Designing a minibinder against the copper chaperone PCu(A)C

How does a small protein grip a surface that is oily in one place and charged right beside it? This site on the bacterial copper chaperone PCu(A)C has strands rich in methionine and leucine, bordered by loops that carry both acidic and basic side chains. Covering nonpolar groups is generally favorable, whereas taking water away from a charged group is costly unless it finds a partner.

The target sequence is: MTHTLERSTMTRLLLSACLLTLAACGQASAPAGPATVAVSDALCRPTPNGRDVTGCYLTLTASQADRLISVGSPVSGLAQIHEMKTENGMMMMGELKDGLALPAGEAVSLAPGGNHIMLLQLKQPLAAGEQVPLTLTFEHAQPVGVRAAVGQPPAAS

The starting binder, 67 residues long, is: QIRRIIRRTLRNARDIEIFERKIPGQYVARFITRNGKTRYALFFFDDDDELIDAMFFDDGVFERLIQ

The predicted pose of the binder on its target:
Amino acid sequence: MTHTLERSTMTRLLLSACLLTLAACGQASAPAGPATVAVSDALCRPTPNGRDVTGCYLTLTASQADRLISVGSPVSGLAQIHEMKTENGMMMMGELKDGLALPAGEAVSLAPGGNHIMLLQLKQPLAAGEQVPLTLTFEHAQPVGVRAAVGQPPAAS
Amino acid sequence: QIRRIIRRTLRNARDIEIFERKIPGQYVARFITRNGKTRYALFFFDDDDELIDAMFFDDGVFERLIQ
């Protein structure tokens, strides 16, 4: 008669162990740390012949959903976030006045023929091999400073 | 010749106004599209008055381009 009672006790202990393992498997991920944005592949076109405008390109990866609000550089009087759109058969640049959305964990590319940064009223020429300081301001993340290389981007496509 | 090239490039636009920039060889055009929108273009010419490049803008920067 004593062995039957021990079997019932062992069965209850086994069920408790299974419940503990299931709880461990179902734990939700902790919230991410501070909002950050990683910047890579920053590049601006050179400006020949006294040209005072240029395009800059880069890739942004936000840790949490964010927005690129503005860009600045000490080398230009104005920097804007632009989109490319086709209007009446012409490729038009338009300012993204509300900035650029950055979905969490998704690489967002600013590239030739697409979204890009436009530097206007450049205070000096940009020569290939130089670097351009850019300051990117976000809705949630702290501002990021990068040094963009100056050079021709790879051919579009 | 330069203004003729600009007007030919913008042949489908109306009310074309052309402004010479202080930077030699550079011109801004303000124009009206077929759908009635005001647009801007920045034109770059070399020393032989040959067109090098053109950039087209919807709005928002036109006054900074004229300087």
């Amino acid at each position: 008669m004593t062995h039957t009672l021990e079997r019932s006790t062992m069965t209850r202990l086994l069920l408790s162990a299974c419940l503990l393992t299931l709880a461990a498997c179902g734990q939700a991920s902790a919230p991410a740390g501070p909002a950050t944005v990683a910047v890579s592949d920053a590049l601006c076109r050179p400006t020949p012949n006294g040209r005072d405008v240029t395009g800059c390109y880069l890739t942004l990866t936000a840790s949490q959903a964010d927005r690129l609000i503005s860009v600045g550089s000490p080398v230009s009087g104005l920097a804007q976030i632009h989109e490319m759109k086709t209007e009446n058969g012409m490729m038009m640049m338009g300012e993204l006045k509300d900035g650029l959305a950055l979905p969490a964990g998704e690489a967002v590319s600013l590239a030739p023929g697409g979204n890009h940064i436009m530097l206007l009223q450049l205070k000096q020429p940009l020569a290939a091999g130089e670097q351009v300081p850019l300051t990117l301001t976000f809705e949630h993340a702290q501002p990021v400073g990068v040094r963009a290389a100056v050079g021709q981007p790879p051919a579009a496509s | 010749q330069i203004r003729r090239i600009i007007r030919r490039t913008l042949r489908n636009a109306r009310d074309i106004e052309i402004f010479e920039r202080k930077i030699p060889g550079q011109y801004v055009a303000r124009f009206i599209t077929r759908n009635g929108k005001t647009r801007y273009a920045l034109f770059f010419f070399d020393d032989d008055d040959e067109l090098i490049d053109a950039m087209f803008f919807d709005d928002g920067v036109f006054e900074r381009l004229i300087q």

All structures and binding effects here are computed, and only experiments could confirm them.

In the starting model, the binder's fourth strand and the loop after it form backbone hydrogen bonds with target Met93. Binder Phe56 lies against target Met90 and Met92, and binder Phe57 against target His82 and Met93. Binder Arg21, Arg39, Asp53 and Asp58 form salt bridges with target Asp52, Glu87, Arg51 and Lys85, respectively. Every change below is in the binder, and each round is built on and compared with the current lead, the best design so far.

1. What happens with Ala13→Phe/Val61→Leu, which enlarges two loop residues?

Result: The predicted effect is negative, and the starting design remains the current lead. Ala13 has no lasting contact, whereas Phe13 reaches target Met90. Val61 only grazes target Gln80, whereas Leu61 rests against target Leu120. Elsewhere, however, binder Leu42 loses target Val53 and binder Phe57 loses target His82. The added bulk may gain its contacts at the expense of more useful ones.

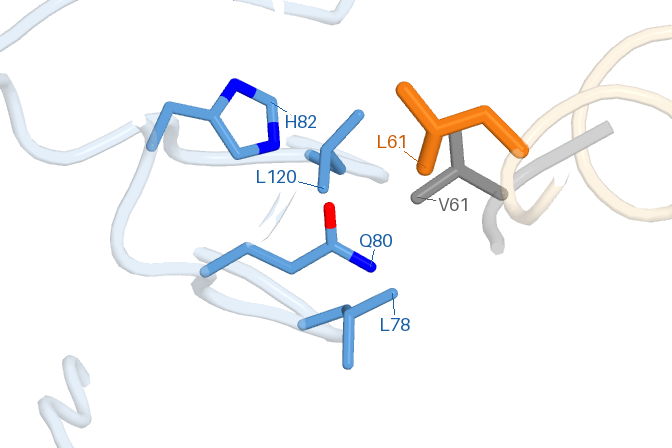
Val61→Leu is shown near target Leu78, Gln80, His82 and Leu120, with the old side chain gray, the new one orange and the target's residues blue. Throughout, dashed lines are the polar contacts of just the one model drawn; some don't hold up in repeat predictions, and the text doesn't count them.

2. How does the binder fare with Leu10→Gln/Phe57→Ala, in the first helix and fourth strand?

Result: It is far inferior by the score, and the model cannot place it reliably on the target. Alanine lacks the ring that Phe57 sets against target His82 and Met93. Leu10 has no regular target contact, but a polar replacement could unsettle the binder's own fold, so either change may be responsible.

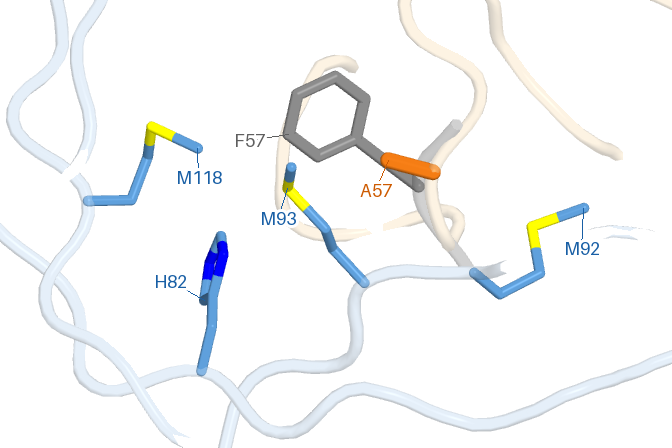
Phe57→Ala is overlaid on the earlier design's pose, with target His82, Met92, Met93 and Met118.

3. What follows from Asp53→Leu/Asp58→Ser, which removes negative charges from the fourth strand and the next loop?

Result: The pair is expected to reduce affinity greatly. Asp53 lies against target Arg51 and pairs with its charge, while Leu53 hardly meets it. Ser58 keeps the backbone hydrogen bond to target Met93 but gives up the packing and salt bridge with target Lys85. Lost charge pairing is a plausible cause, though this round cannot say which position matters.

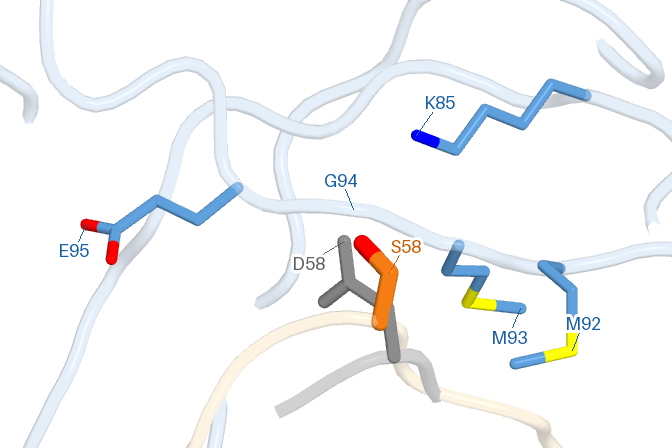
Asp58→Ser is shown with target Lys85, Met92, Met93, Gly94 and Glu95.

4. Does Met55→Ala/Leu65→Asn, in the fourth strand and second helix, help or hurt?

Result: The predicted effect is strongly negative, with no dependable binding pose. In the current lead, Met55 leans on target Val53 and Leu65 brushes target Leu120. Both changes remove nonpolar surface, which may support the interface, the binder's fold or both.

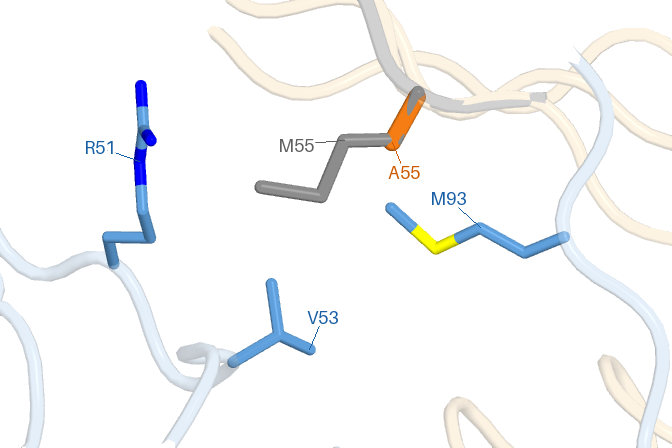
Met55→Ala is overlaid on the earlier design's pose, beside target Arg51, Val53 and Met93.

5. What is the effect of Arg21→Ser/Phe57→Tyr, in a loop and the fourth strand?

Result: The variant is far inferior by the score, and its position on the target is uncertain. Serine cannot reproduce the salt bridge from Arg21 to target Asp52. Tyrosine keeps the ring that meets target His82 and Met93 but adds a hydroxyl, which may be costly to bury. The two effects cannot be separated here.

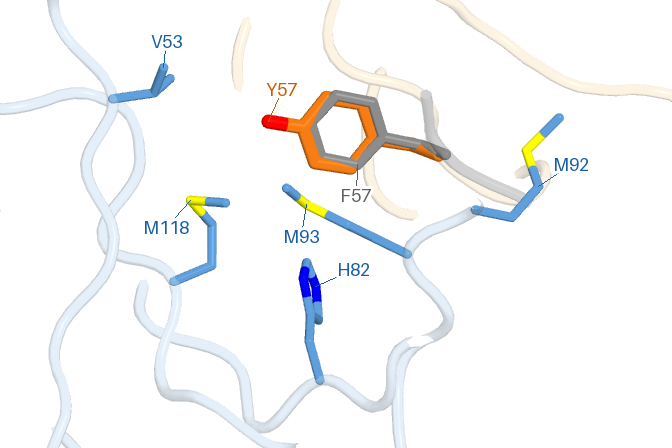
Phe57→Tyr is overlaid on the earlier design's pose, among target Val53, His82, Met92, Met93 and Met118.

6. How do the polar loop changes Arg21→Gln/Asn35→His perform?

Result: They are expected to reduce affinity sharply, and no trustworthy pose emerges. Glutamine can form hydrogen bonds but lacks the positive charge that Arg21 offers target Asp52. Since Asn35 only skims target Asn88, the missing salt bridge is the likelier explanation, although an effect of His35 is not excluded.

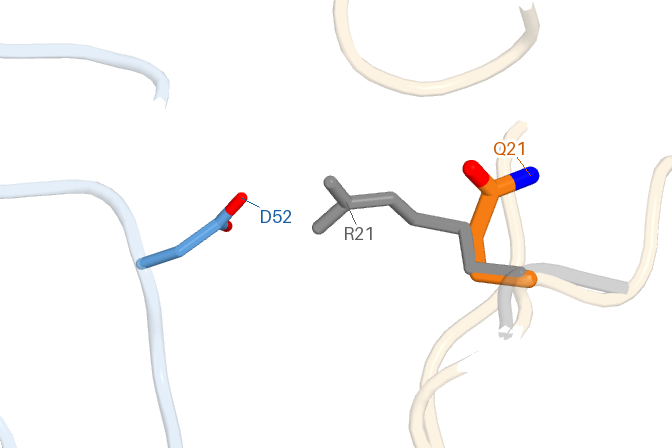
Arg21→Gln is overlaid on the earlier design's pose, next to target Asp52.

7. What happens when two earlier changes are recombined as Phe57→Tyr/Val61→Leu?

Result: The predicted effect is strongly negative. Tyr57 retains target His82 and Met93 and adds target Met118, while Leu61 again reaches target Leu120. These contacts do not explain the loss. One possibility is that the hydroxyl sheds its water without finding a good hydrogen-bond partner; in any case, touching more of the target does not ensure a better design.

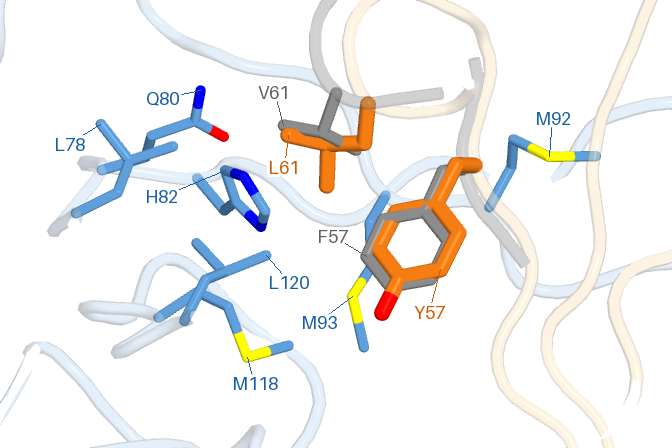
Phe57→Tyr/Val61→Leu is shown with target Leu78, Gln80, His82, Met92, Met93, Met118 and Leu120.

8. What comes of Ile23→Trp/Asp53→Ala, which enlarges a loop residue and trims one in the fourth strand?

Result: This design is far inferior by the score. Ile23 rests on target Asp52; Trp23 covers target Arg51 as well and hydrogen-bonds to the backbone of target Gly50. Ala53 loses the salt bridge to target Arg51 and only grazes target Met91 and Met93. The binder also shifts. Its Ala54 gains a backbone hydrogen bond with target Met93, its Met55 meets target Met118 and its Asp58 pairs with target Lys97. Meanwhile, binder Arg39 leaves target Glu87 and Met92, and binder Leu42 leaves target Val53. The new arrangement apparently fails to repay those losses.

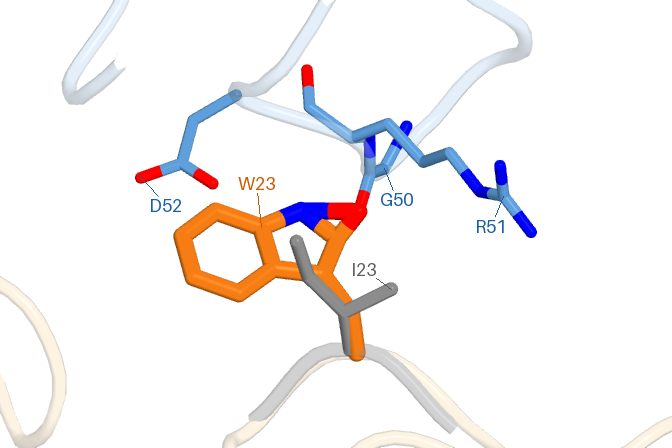
Ile23→Trp is shown with target Gly50, Arg51 and Asp52, the old binder being overlaid on the new pose.

9. How does Phe44→Leu/Asp53→Leu, in the third and fourth strands, compare with the current lead?

Result: It is expected to reduce affinity greatly, and the model settles on no reliable pose. Both original residues engage target Arg51, Phe44 with its ring and Asp53 with its charge. Arginine's flat, positive end suits aromatic and acidic neighbors, and leucine is neither, which may explain the loss.

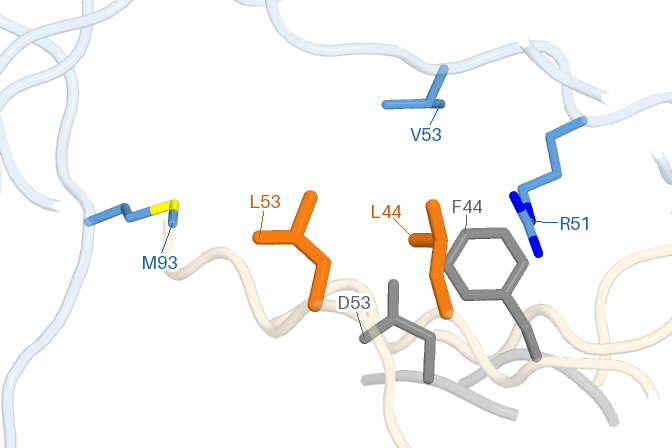
Phe44→Leu/Asp53→Leu is shown with target Arg51, Val53 and Met93.

10. Does Met55→Leu/Arg64→Val, in the fourth strand and second helix, help or hurt?

Result: The predicted effect is positive, and both changes are carried forward in the current lead. Position 55 stays nonpolar, with its packing moving from target Val53 to target Met93. Val64 meets target Leu78 and Gln121, just as Arg64 does. The arginine has no salt bridge to the target, so a compact nonpolar group may provide similar packing without confining a long, charged side chain. Neither change can be credited alone.

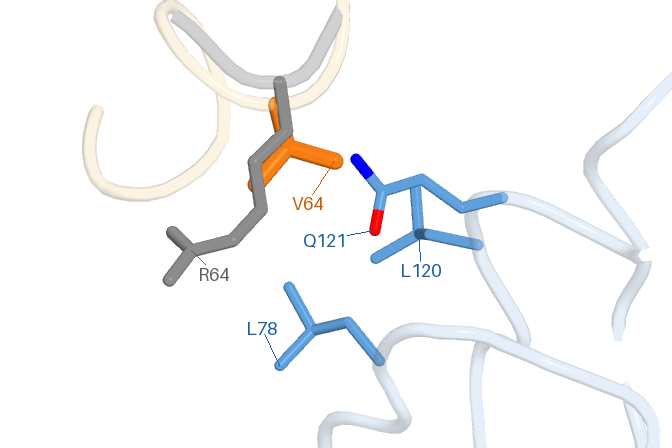
Arg64→Val is shown with target Leu78, Leu120 and Gln121.

11. What is the effect of Ile23→Asp/Asp53→Ser, which adds an acid to a loop and removes one from the fourth strand?

Result: The variant is far inferior by the score and cannot be placed with confidence. In the current lead's pose, Asp23 would bring a negative charge close to target Asp52, where isoleucine provides neutral packing. Ser53 cannot keep the salt bridge to target Arg51. Added repulsion and lost attraction may both contribute.

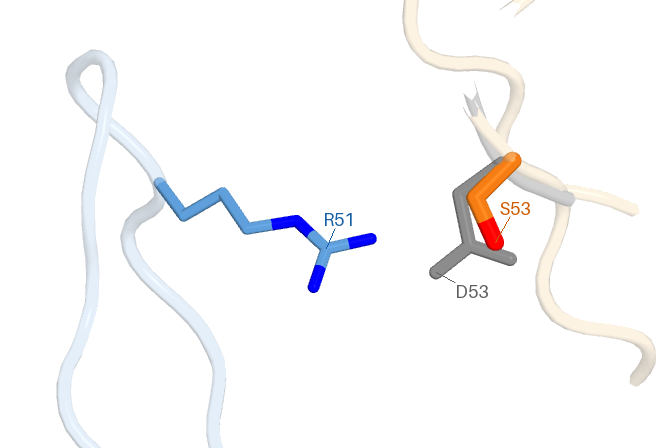
Asp53→Ser is overlaid on the earlier design's pose, beside target Arg51.

12. What follows from Ile52→Glu/Phe56→Tyr, both in the fourth strand?

Result: The predicted effect is about neutral, and the current lead is kept. Neither Ile52 nor Glu52 has a persistent target contact. Tyr56, like Phe56, lies against target Met90 and Met92 and makes the backbone hydrogen bond with target Met93. The ring seems to do the same job with or without a hydroxyl.

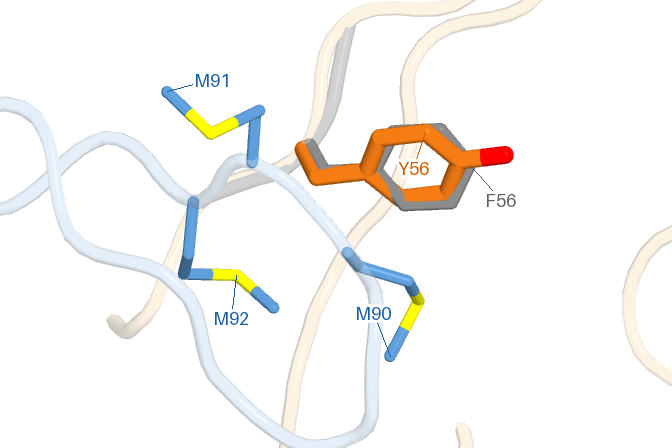
Phe56→Tyr is shown with target Met90, Met91 and Met92.

13. How does the binder fare with Phe44→Tyr/Val61→Gly, in the third strand and a loop?

Result: The pair is expected to reduce affinity sharply, leaving the pose uncertain. Tyr44 adds a hydroxyl to the ring that meets target Arg51. Gly61 removes a side chain that lightly touches target Gln80, His82 and Leu120 in the current lead. Glycine may also loosen the loop, but the contribution of each change is unknown.

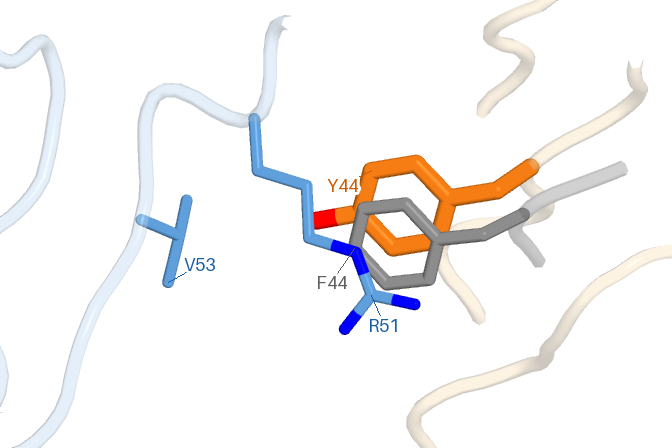
Phe44→Tyr is shown with target Arg51 and Val53.

14. What happens with Asp58→Lys/Gly60→Asn, which reverses a charge and adds a side chain in the loop after the fourth strand?

Result: The pair is expected to enhance affinity, and this design becomes the current lead. Lys58 gives up the packing and salt bridge with target Lys85, lies along target Met92 and Gly94 instead, and keeps the backbone hydrogen bond to target Met93. Asn60 loses the backbone hydrogen bond that Gly60 makes to target Gln80 and finds no steady partner. Nearby, binder Phe57 gains target Leu120, and binder Asp59 hydrogen-bonds to the backbone of target Glu95, although this brings like charges together. Better seating of the loop may outweigh the lost polar contacts, with either change possibly responsible.

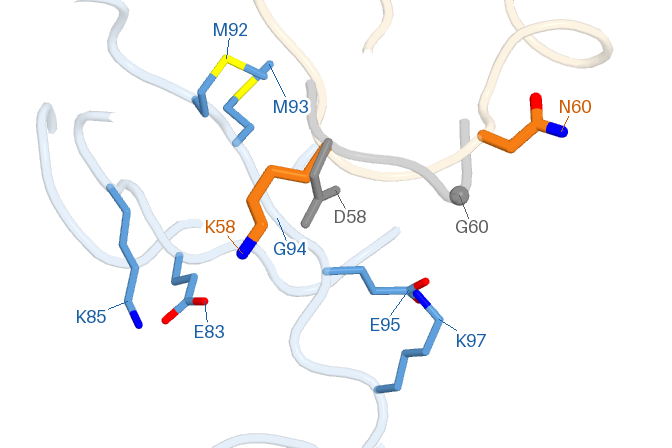
Asp58→Lys/Gly60→Asn is shown with target Glu83, Lys85, Met92, Met93, Gly94, Glu95 and Lys97.

15. What comes of Phe56→Tyr/Lys58→Met, in the fourth strand and that same loop?

Result: The design is about level by the score, so neither change is kept. Tyr56 again preserves the contacts of Phe56. Met58 retains those of Lys58 and adds packing against target Lys85 and Met93, while binder Phe57 loses target Leu120. This suggests that position 58 does not need a positive charge, since a long neutral side chain serves about as well.

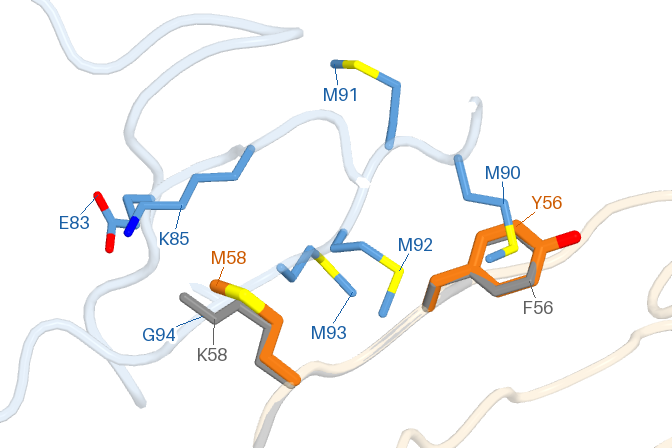
Phe56→Tyr/Lys58→Met is shown with target Glu83, Lys85, Met90, Met91, Met92, Met93 and Gly94.

16. How does Phe44→Tyr/Leu55→Tyr, in the third and fourth strands, compare with the current lead?

Result: The predicted effect is negative, and the current lead stands. Tyr44 still rests on target Arg51. Leu55 by now only brushes target Arg51, Val53, Met93 and Met118, whereas Tyr55 presses against target Val53 and Met93. Binder Gln26 gains a hydrogen bond to the backbone of target Gly50, but binder Ile23 loses target Asp52. The larger side chains may disturb the fit around this target loop, though the contacts give no clear verdict.

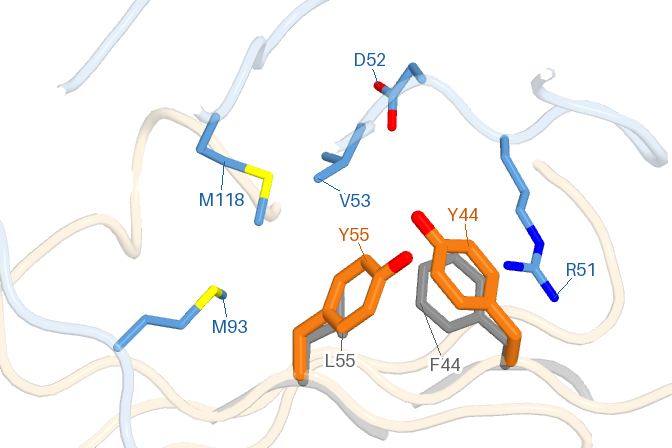
Phe44→Tyr/Leu55→Tyr is shown with target Arg51, Asp52, Val53, Met93 and Met118.

The best design overall comes from round 14 and carries Met55→Leu/Asp58→Lys/Gly60→Asn/Arg64→Val. It is far superior to the start by the score, and its interface is predicted with confidence.

Its sequence is: QIRRIIRRTLRNARDIEIFERKIPGQYVARFITRNGKTRYALFFFDDDDELIDALFFKDNVFEVLIQ

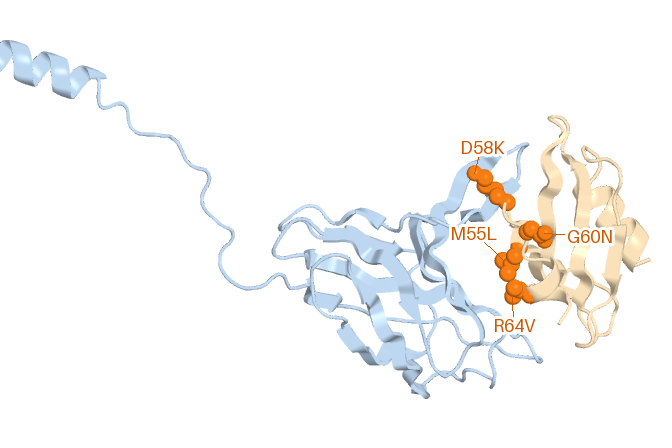
The whole final complex is shown with the target pale blue, the binder pale orange and the side chains that differ from the start as orange spheres.

What, then, does this target want from a binder? Because the changes come in pairs, preferences at single positions are inferences. At the center, the predictions favor backbone hydrogen bonds from binder positions 56 and 58 to target Met93, flanked by aromatic rings. Binder position 56 accepts phenylalanine or tyrosine over target Met90 and Met92. Position 57 does best as phenylalanine, against target His82, Met93 and Leu120. In the final model, binder Phe31 also covers target Met90, and binder Arg39 and Asp59 pair with target Glu87 and Lys97.

At the target's charged loop, the predictions favor complementary partners: binder Arg21 and Ile23 for target Asp52, binder Asp53 and Phe44 for target Arg51, and binder Leu42 for target Val53. They also favor a medium-sized nonpolar residue at binder position 55, a long side chain such as lysine or methionine at 58, and a compact valine at 64 against target Leu78, Leu120 and Gln121.

The predictions disfavor every tested design that removes the charge of binder Arg21 or Asp53, or replaces binder Ile23, Phe44, Phe57 or Val61. They also weigh against adding bulk that wins new contacts while displacing established ones.